Student: The target is pyridoxine 5'-phosphate synthase from Wolbachia sp. subsp. Drosophila simulans.

Target sequence: MKLGVNIDHVATLRNARGTSYPDPLKAAEIAIDAGADFITVHLREDRRHIRDEDVFNLKKSISTELNLEIAATEEMLEIAKKVKPYSISIVPEKREELTTEGGLDIVNMHSKLSSIIEEMHSSSIKVSLFIDPNIDQLKYLEKLGTKPDIIEIHTGDYCDNPSEKKLQLITNAAEYVNKLGIECHAGHGITYEHAKKMTRIPHISALNIGHYLISEAVFYGLHSVVKTMKMTMSN

Starting nanobody, numbered sequentially: EVQLVESGGGLVQPGRSLTLSCAASGFLSNIIFAGWYRQAPGKQRELVAAIIIGILLYADSVKGRFTISRDNAKNSIYLQMNSLRPEDTALYYCAAIRPFSIRSEYWGQGTQVTVSS

Modelled complex:
Amino acid sequence: MKLGVNIDHVATLRNARGTSYPDPLKAAEIAIDAGADFITVHLREDRRHIRDEDVFNLKKSISTELNLEIAATEEMLEIAKKVKPYSISIVPEKREELTTEGGLDIVNMHSKLSSIIEEMHSSSIKVSLFIDPNIDQLKYLEKLGTKPDIIEIHTGDYCDNPSEKKLQLITNAAEYVNKLGIECHAGHGITYEHAKKMTRIPHISALNIGHYLISEAVFYGLHSVVKTMKMTMSN
Amino acid sequence: EVQLVESGGGLVQPGRSLTLSCAASGFLSNIIFAGWYRQAPGKQRELVAAIIIGILLYADSVKGRFTISRDNAKNSIYLQMNSLRPEDTALYYCAAIRPFSIRSEYWGQGTQVTVSS
């Protein structure tokens, strides 16, 4: 199982005082050395943490794949085409773009998402969609003219209040995504215990983890926390 | 530097018990991860049990039978293995991760456990 490390909150801390440190590129390099398989950053429309220059510097300098999380907007798609990351992840930033659980509302967005996937594929950029483990949402993937390359299952509801029922919803979602021939990832709110549970789910090939790793790094150092997560995920 | 040395392996009959020990030649206080892995012939190395800051994790195949523990005074990590089965046969490795280090990961050389009649 691959580990994607989201370093957004390194930039959050840098921006809190407007300094040059902590440096997101240095954090990415430490995470990669510790075993991160790819780096994820979210370039928000408001640039509250990651800035445009961070994205370009990361793309230029890291040795792994870059996954760029963005809103479904023309500005963000133009930035993606300039950066040419390995992949983008379409994430909701506005209330009308999300479900109650926090994933993309595919039911209402499927036509727009079809157009985005086609545009990104024309630029040889892979597309990931951040979707609830909810069959009503997942069924609308079949309405897309061009399928995404990756589905990232939203794990936040499970991670906040774990139950076997919620774990089964994630398992069913991963199986459905696999039947569509789409690569399946999982993310949001994942800790060490959650990550171990996720390794038991067939067809999930990667976890994308950010906030927990950066939070634990304050107490234990980023290298050791990423290494611990990677070792926890190993079979 | 820190070295981890496993001991306590051997040949045992099914249903019996073993205690594996992992002694460190260096200091292991303030570790973030202490764990036991195993590798059977022709298989990938798998996590058996871990202590992560105080969280205990077990592989499903050993839960209820194996117990991991740590003794900081003796600088040692233990795996109590009860109700041993033939499928527990493997080379068992100790691993540890220290915080605040770029070179954070340490592994032992392994100790063989063979469960057969």

Tutor: All structures and outcomes here are computed rather than measured.

Student: What does Phe100→Ile do in the binder's CDR3?

Tutor: It ranks worse. Phe100 lies against the target's Phe219, Tyr220 and Gly221, while the isoleucine candidate cannot be placed reliably. This patch may prefer a flat ring to a branched chain. The start remains our template, the best design so far.

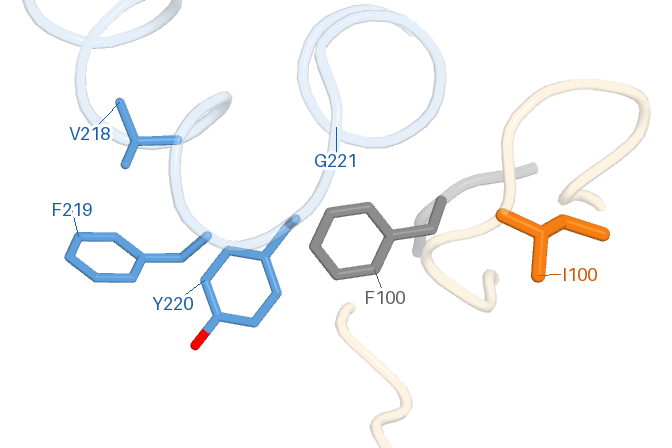
Phe100→Ile, with the old side chain gray, the new one orange, and target residues Val218 to Gly221 blue. In every panel, a dashed line is a polar contact in that particular model; the discussion ignores those that don't recur across predictions.

Student: And next door, Pro99→Lys?

Tutor: Predicted binding is improved, so Lys99 enters the template. Both residues touch the target's Tyr220, but the binder's Arg98, Phe100 and Ser101 gain backbone hydrogen bonds to target Ser224. Removing the rigid proline plausibly lets the loop settle against that helix.

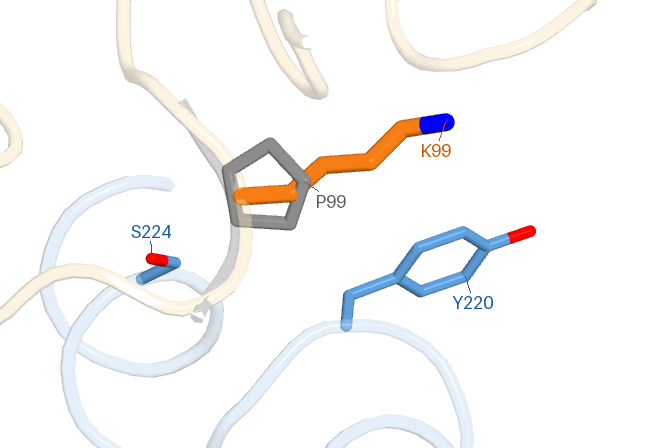
Pro99→Lys with target Tyr220 and Ser224.

Student: What about Ile53→Leu in CDR2 with Ile102→Asn in CDR3?

Tutor: The candidate ranks about the same, and the template stays. Leu53 still meets target Tyr220. Asn102 keeps the packing and backbone hydrogen bond with target His223, a bond that needs no particular side chain.

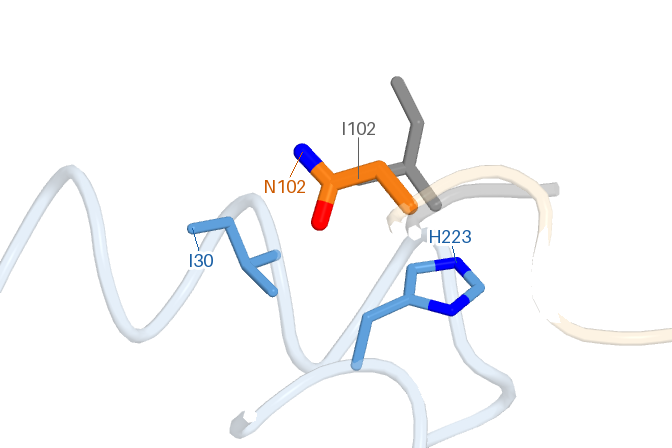
Ile102→Asn with target Ile30 and His223.

Student: How do Ile52→His and Ile55→Arg fare in CDR2?

Tutor: They come out far behind in the prediction. Ile52 rests on the target's Tyr192, Thr228 and Thr232, and Ile55 on its Glu193. Polar replacements may disturb that packing, but no dependable arrangement emerges, and neither mutation can be blamed alone.

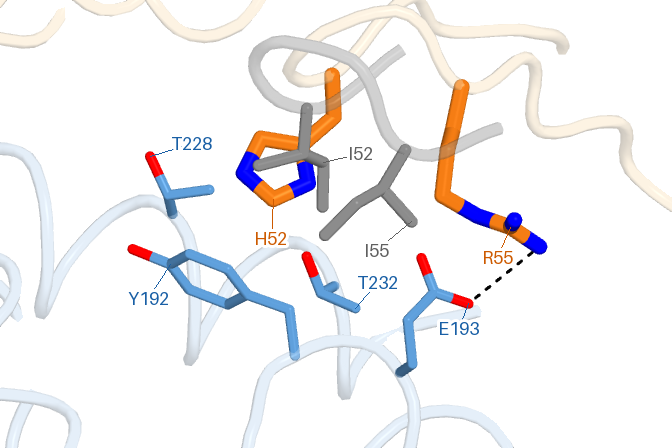
Ile52→His and Ile55→Arg with target Tyr192, Glu193, Thr228 and Thr232.

Student: Suppose Ile55→Lys is paired with Ile97→Tyr in CDR3?

Tutor: Predicted binding is greatly reduced, and the binder's placement is uncertain. Ile97 sits against a target helix at Ser224, Lys227, Thr228 and Met231, where tyrosine may be too bulky. Any attraction between Lys55 and target Glu193 fails to rescue the pair.

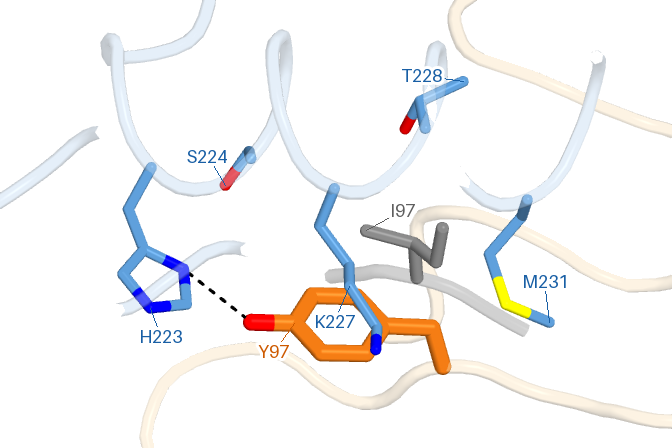
Ile97→Tyr with target Ser224, Lys227, Thr228 and Met231.

Student: What happens with Ile52→Ser, Phe100→Ile and Ser104→His together?

Tutor: That candidate ranks far worse, with no trustworthy complex to inspect. It removes two hydrophobic side chains that pack against the target and replaces a serine that hydrogen-bonds to target His223. Lost packing is a likely cause, though the effects cannot be separated.

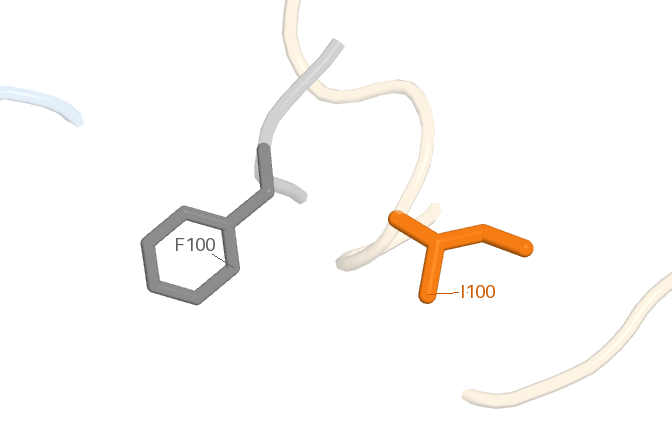
Phe100→Ile, with the old binder laid onto the new pose and no target residue near enough to draw.

Student: And Phe100→Asn with Glu105→Pro, both in CDR3?

Tutor: The predicted effect is negative. Asn100 keeps the backbone hydrogen bonds to target Tyr220 and Ser224 but loses the ring's packing. Pro105 still touches target Lys227 and Met231 but, being uncharged, gives up the salt bridge to that lysine. Either loss could matter.

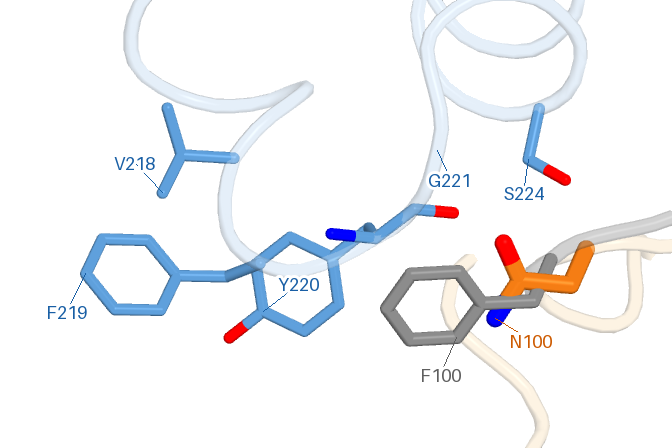
Phe100→Asn with target Val218 to Gly221 and Ser224.

Student: What about Leu57→Lys in CDR2 and Ser101→Leu in CDR3?

Tutor: They rank far worse. Leu57 contacts the target's Glu193 and Lys196, while Ser101 makes backbone hydrogen bonds to its His223 and Ser224. Repulsion from Lys196 or crowding of the loop is conceivable, but the new structure is too uncertain to tell.

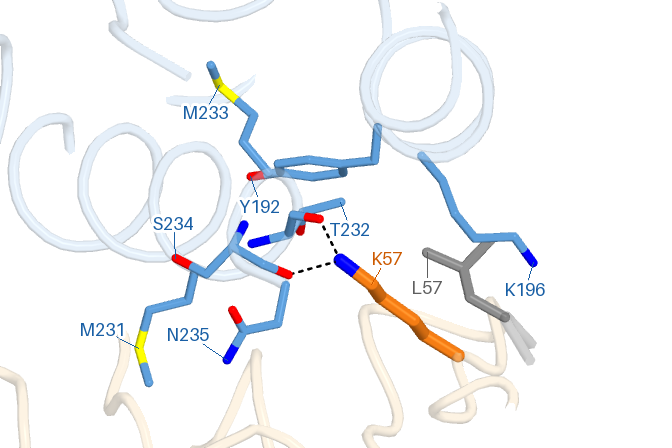
Leu57→Lys with target Tyr192, Lys196 and Met231 to Asn235.

Student: How does Ile97→Val do by itself?

Tutor: It comes out ahead in the prediction and joins Lys99 in the template. Valine, one carbon smaller, keeps contact with target Ser224, Lys227 and Met231 while letting go of Thr228. It may fit more comfortably against the helix.

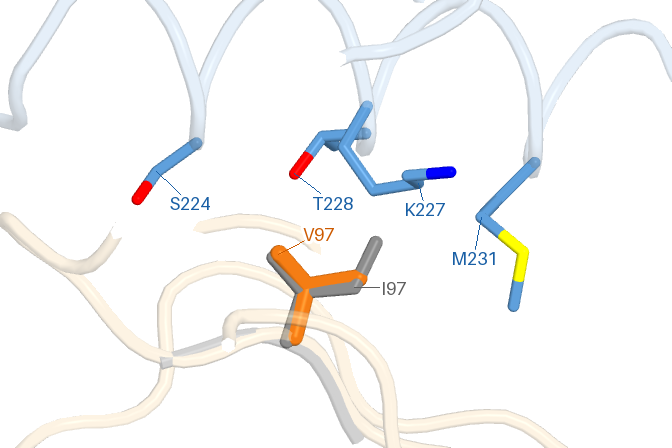
Ile97→Val with target Ser224, Lys227, Thr228 and Met231.

Student: And Val97→Leu from there?

Tutor: Predicted binding is sharply reduced, so valine stays. Leucine reaches target Thr228 but leaves Ser224. The binder's Arg98 loses its backbone bond to that serine, and Phe100 loses its packing on target Phe219 and its backbone bond to Tyr220. Leucine branches farther from the backbone than valine or isoleucine, which may push CDR3 out of place.

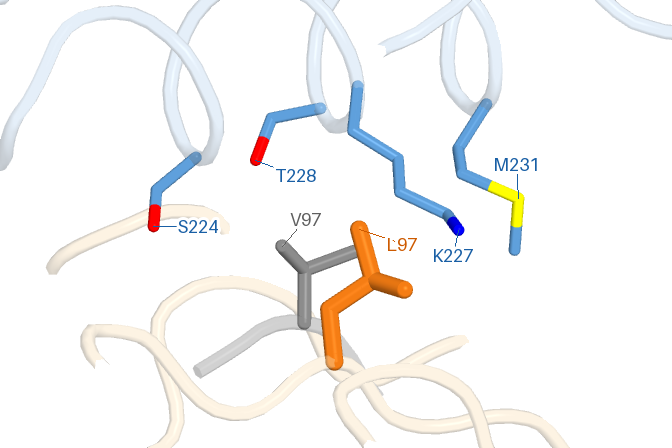
Val97→Leu with target Ser224, Lys227, Thr228 and Met231.

Student: What comes of Ile53→His with Phe100→Trp?

Tutor: The pair ranks slightly better, and both are carried forward. Ile53 only touches target Tyr220, whereas His53 packs against and hydrogen-bonds to both Glu216 and Tyr220. Tryptophan's larger ring keeps phenylalanine's contacts, reaches target Val218 and donates a hydrogen bond to the backbone of Phe219. Either mutation could supply the small gain.

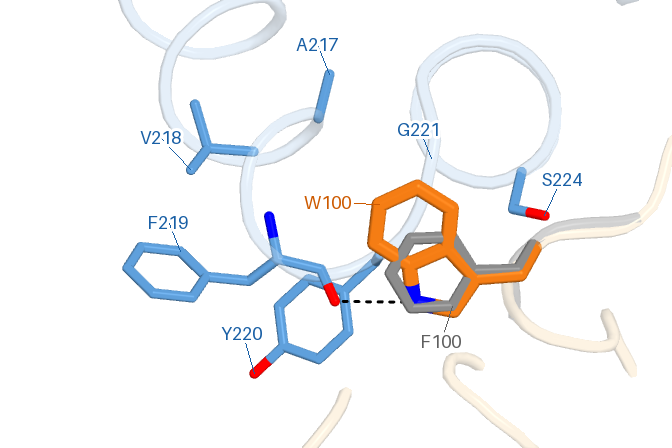
Phe100→Trp with target Ala217 to Gly221 and Ser224.

Student: How about Tyr58→Trp in CDR2, with Arg98→Leu and Ile102→Val?

Tutor: Predicted binding is essentially unchanged, so the template holds. Either ring at 58 only grazes target Lys196. Leu98 retains the backbone bond to target Ser224, and Val102 stays against target His223, adding a backbone bond without evident benefit.

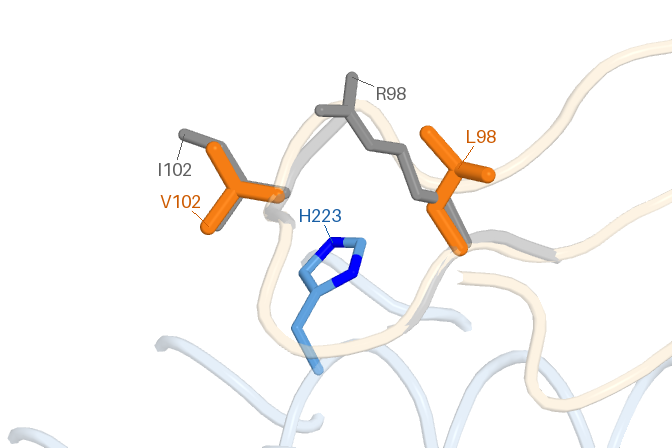
Ile102→Val and Arg98→Leu with target His223.

Student: And Phe33→Gln in CDR1, alongside His53→Met and Lys99→Val?

Tutor: The predicted effect is strongly negative. Gln33 keeps target Thr228 but loses Met231, a good partner for an aromatic ring. Met53 and Val99 still touch target Tyr220, but histidine's hydrogen bonds disappear, as does the salt bridge from binder Asp60 to target Arg200. Several losses may be adding up.

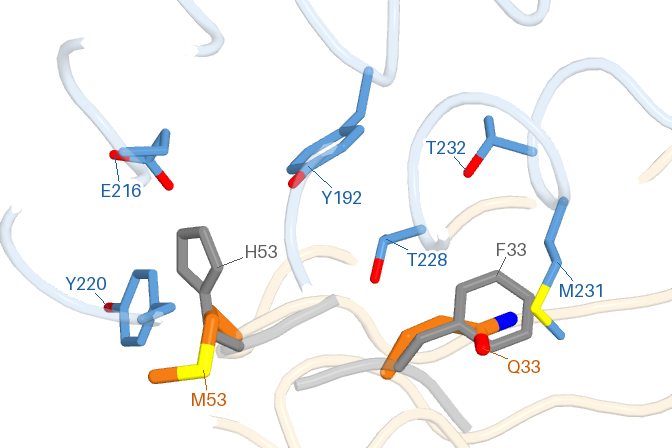
His53→Met and Phe33→Gln with target residues including Glu216, Tyr220, Thr228 and Met231.

Student: What about Ile32→Leu in CDR1, with Arg98→Lys and Ser104→Gly?

Tutor: This candidate ranks better and becomes the template. Where Ile32 meets only target Tyr220, Leu32 also covers Ser224 and Val225. Lys98 preserves the backbone bond to target Ser224, and position 104 makes little contact either way. Broader packing at 32 is a reasonable explanation, but no candidate isolates it.

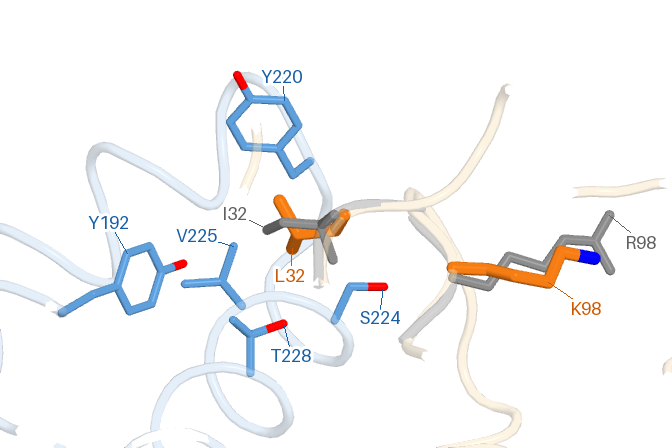
Ile32→Leu and Arg98→Lys with target residues including Tyr220, Ser224 and Val225.

Student: Which design is best overall?

Tutor: That one, which ranks far better than the start and has a confidently predicted interface. It carries Leu32, His53, Val97, Lys98, Lys99, Trp100 and Gly104.

Its sequence is: EVQLVESGGGLVQPGRSLTLSCAASGFLSNILFAGWYRQAPGKQRELVAAIIHGILLYADSVKGRFTISRDNAKNSIYLQMNSLRPEDTALYYCAAVKKWSIRGEYWGQGTQVTVSS

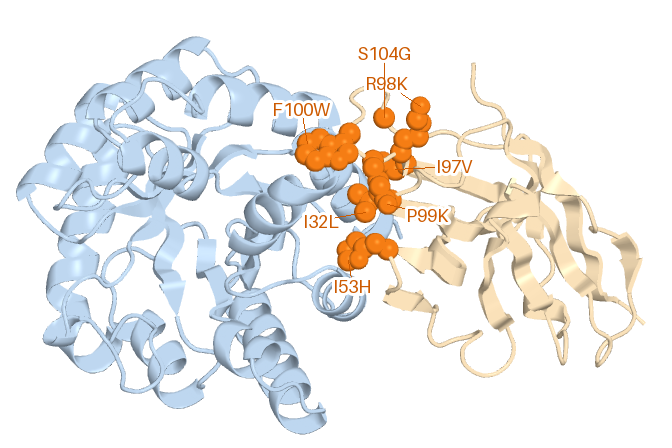
The final complex, with the target pale blue, the binder pale orange and side chains that differ from the start as orange spheres.

Student: So what does this target want from a binder?

Tutor: The predictions favor a large aromatic residue at binder position 100, covering target Val218 to Gly221, and a CDR3 backbone that hydrogen-bonds to target Ser224. Single mutations support lysine over proline at 99 and compact valine at 97. Combined mutations suggest leucine at 32 and a hydrogen-bonding histidine at 53, facing target Glu216.

They also favor, less directly, keeping the binder's hydrophobic Phe33, Ile52, Ile55 and Leu57, and its acidic Asp60 and Glu105 opposite target Arg200 and Lys227. Binder positions 98 and 102 appear tolerant. The things to avoid are leucine and probably tyrosine at 97, losing the ring at 100, and polar replacements at those hydrophobic positions.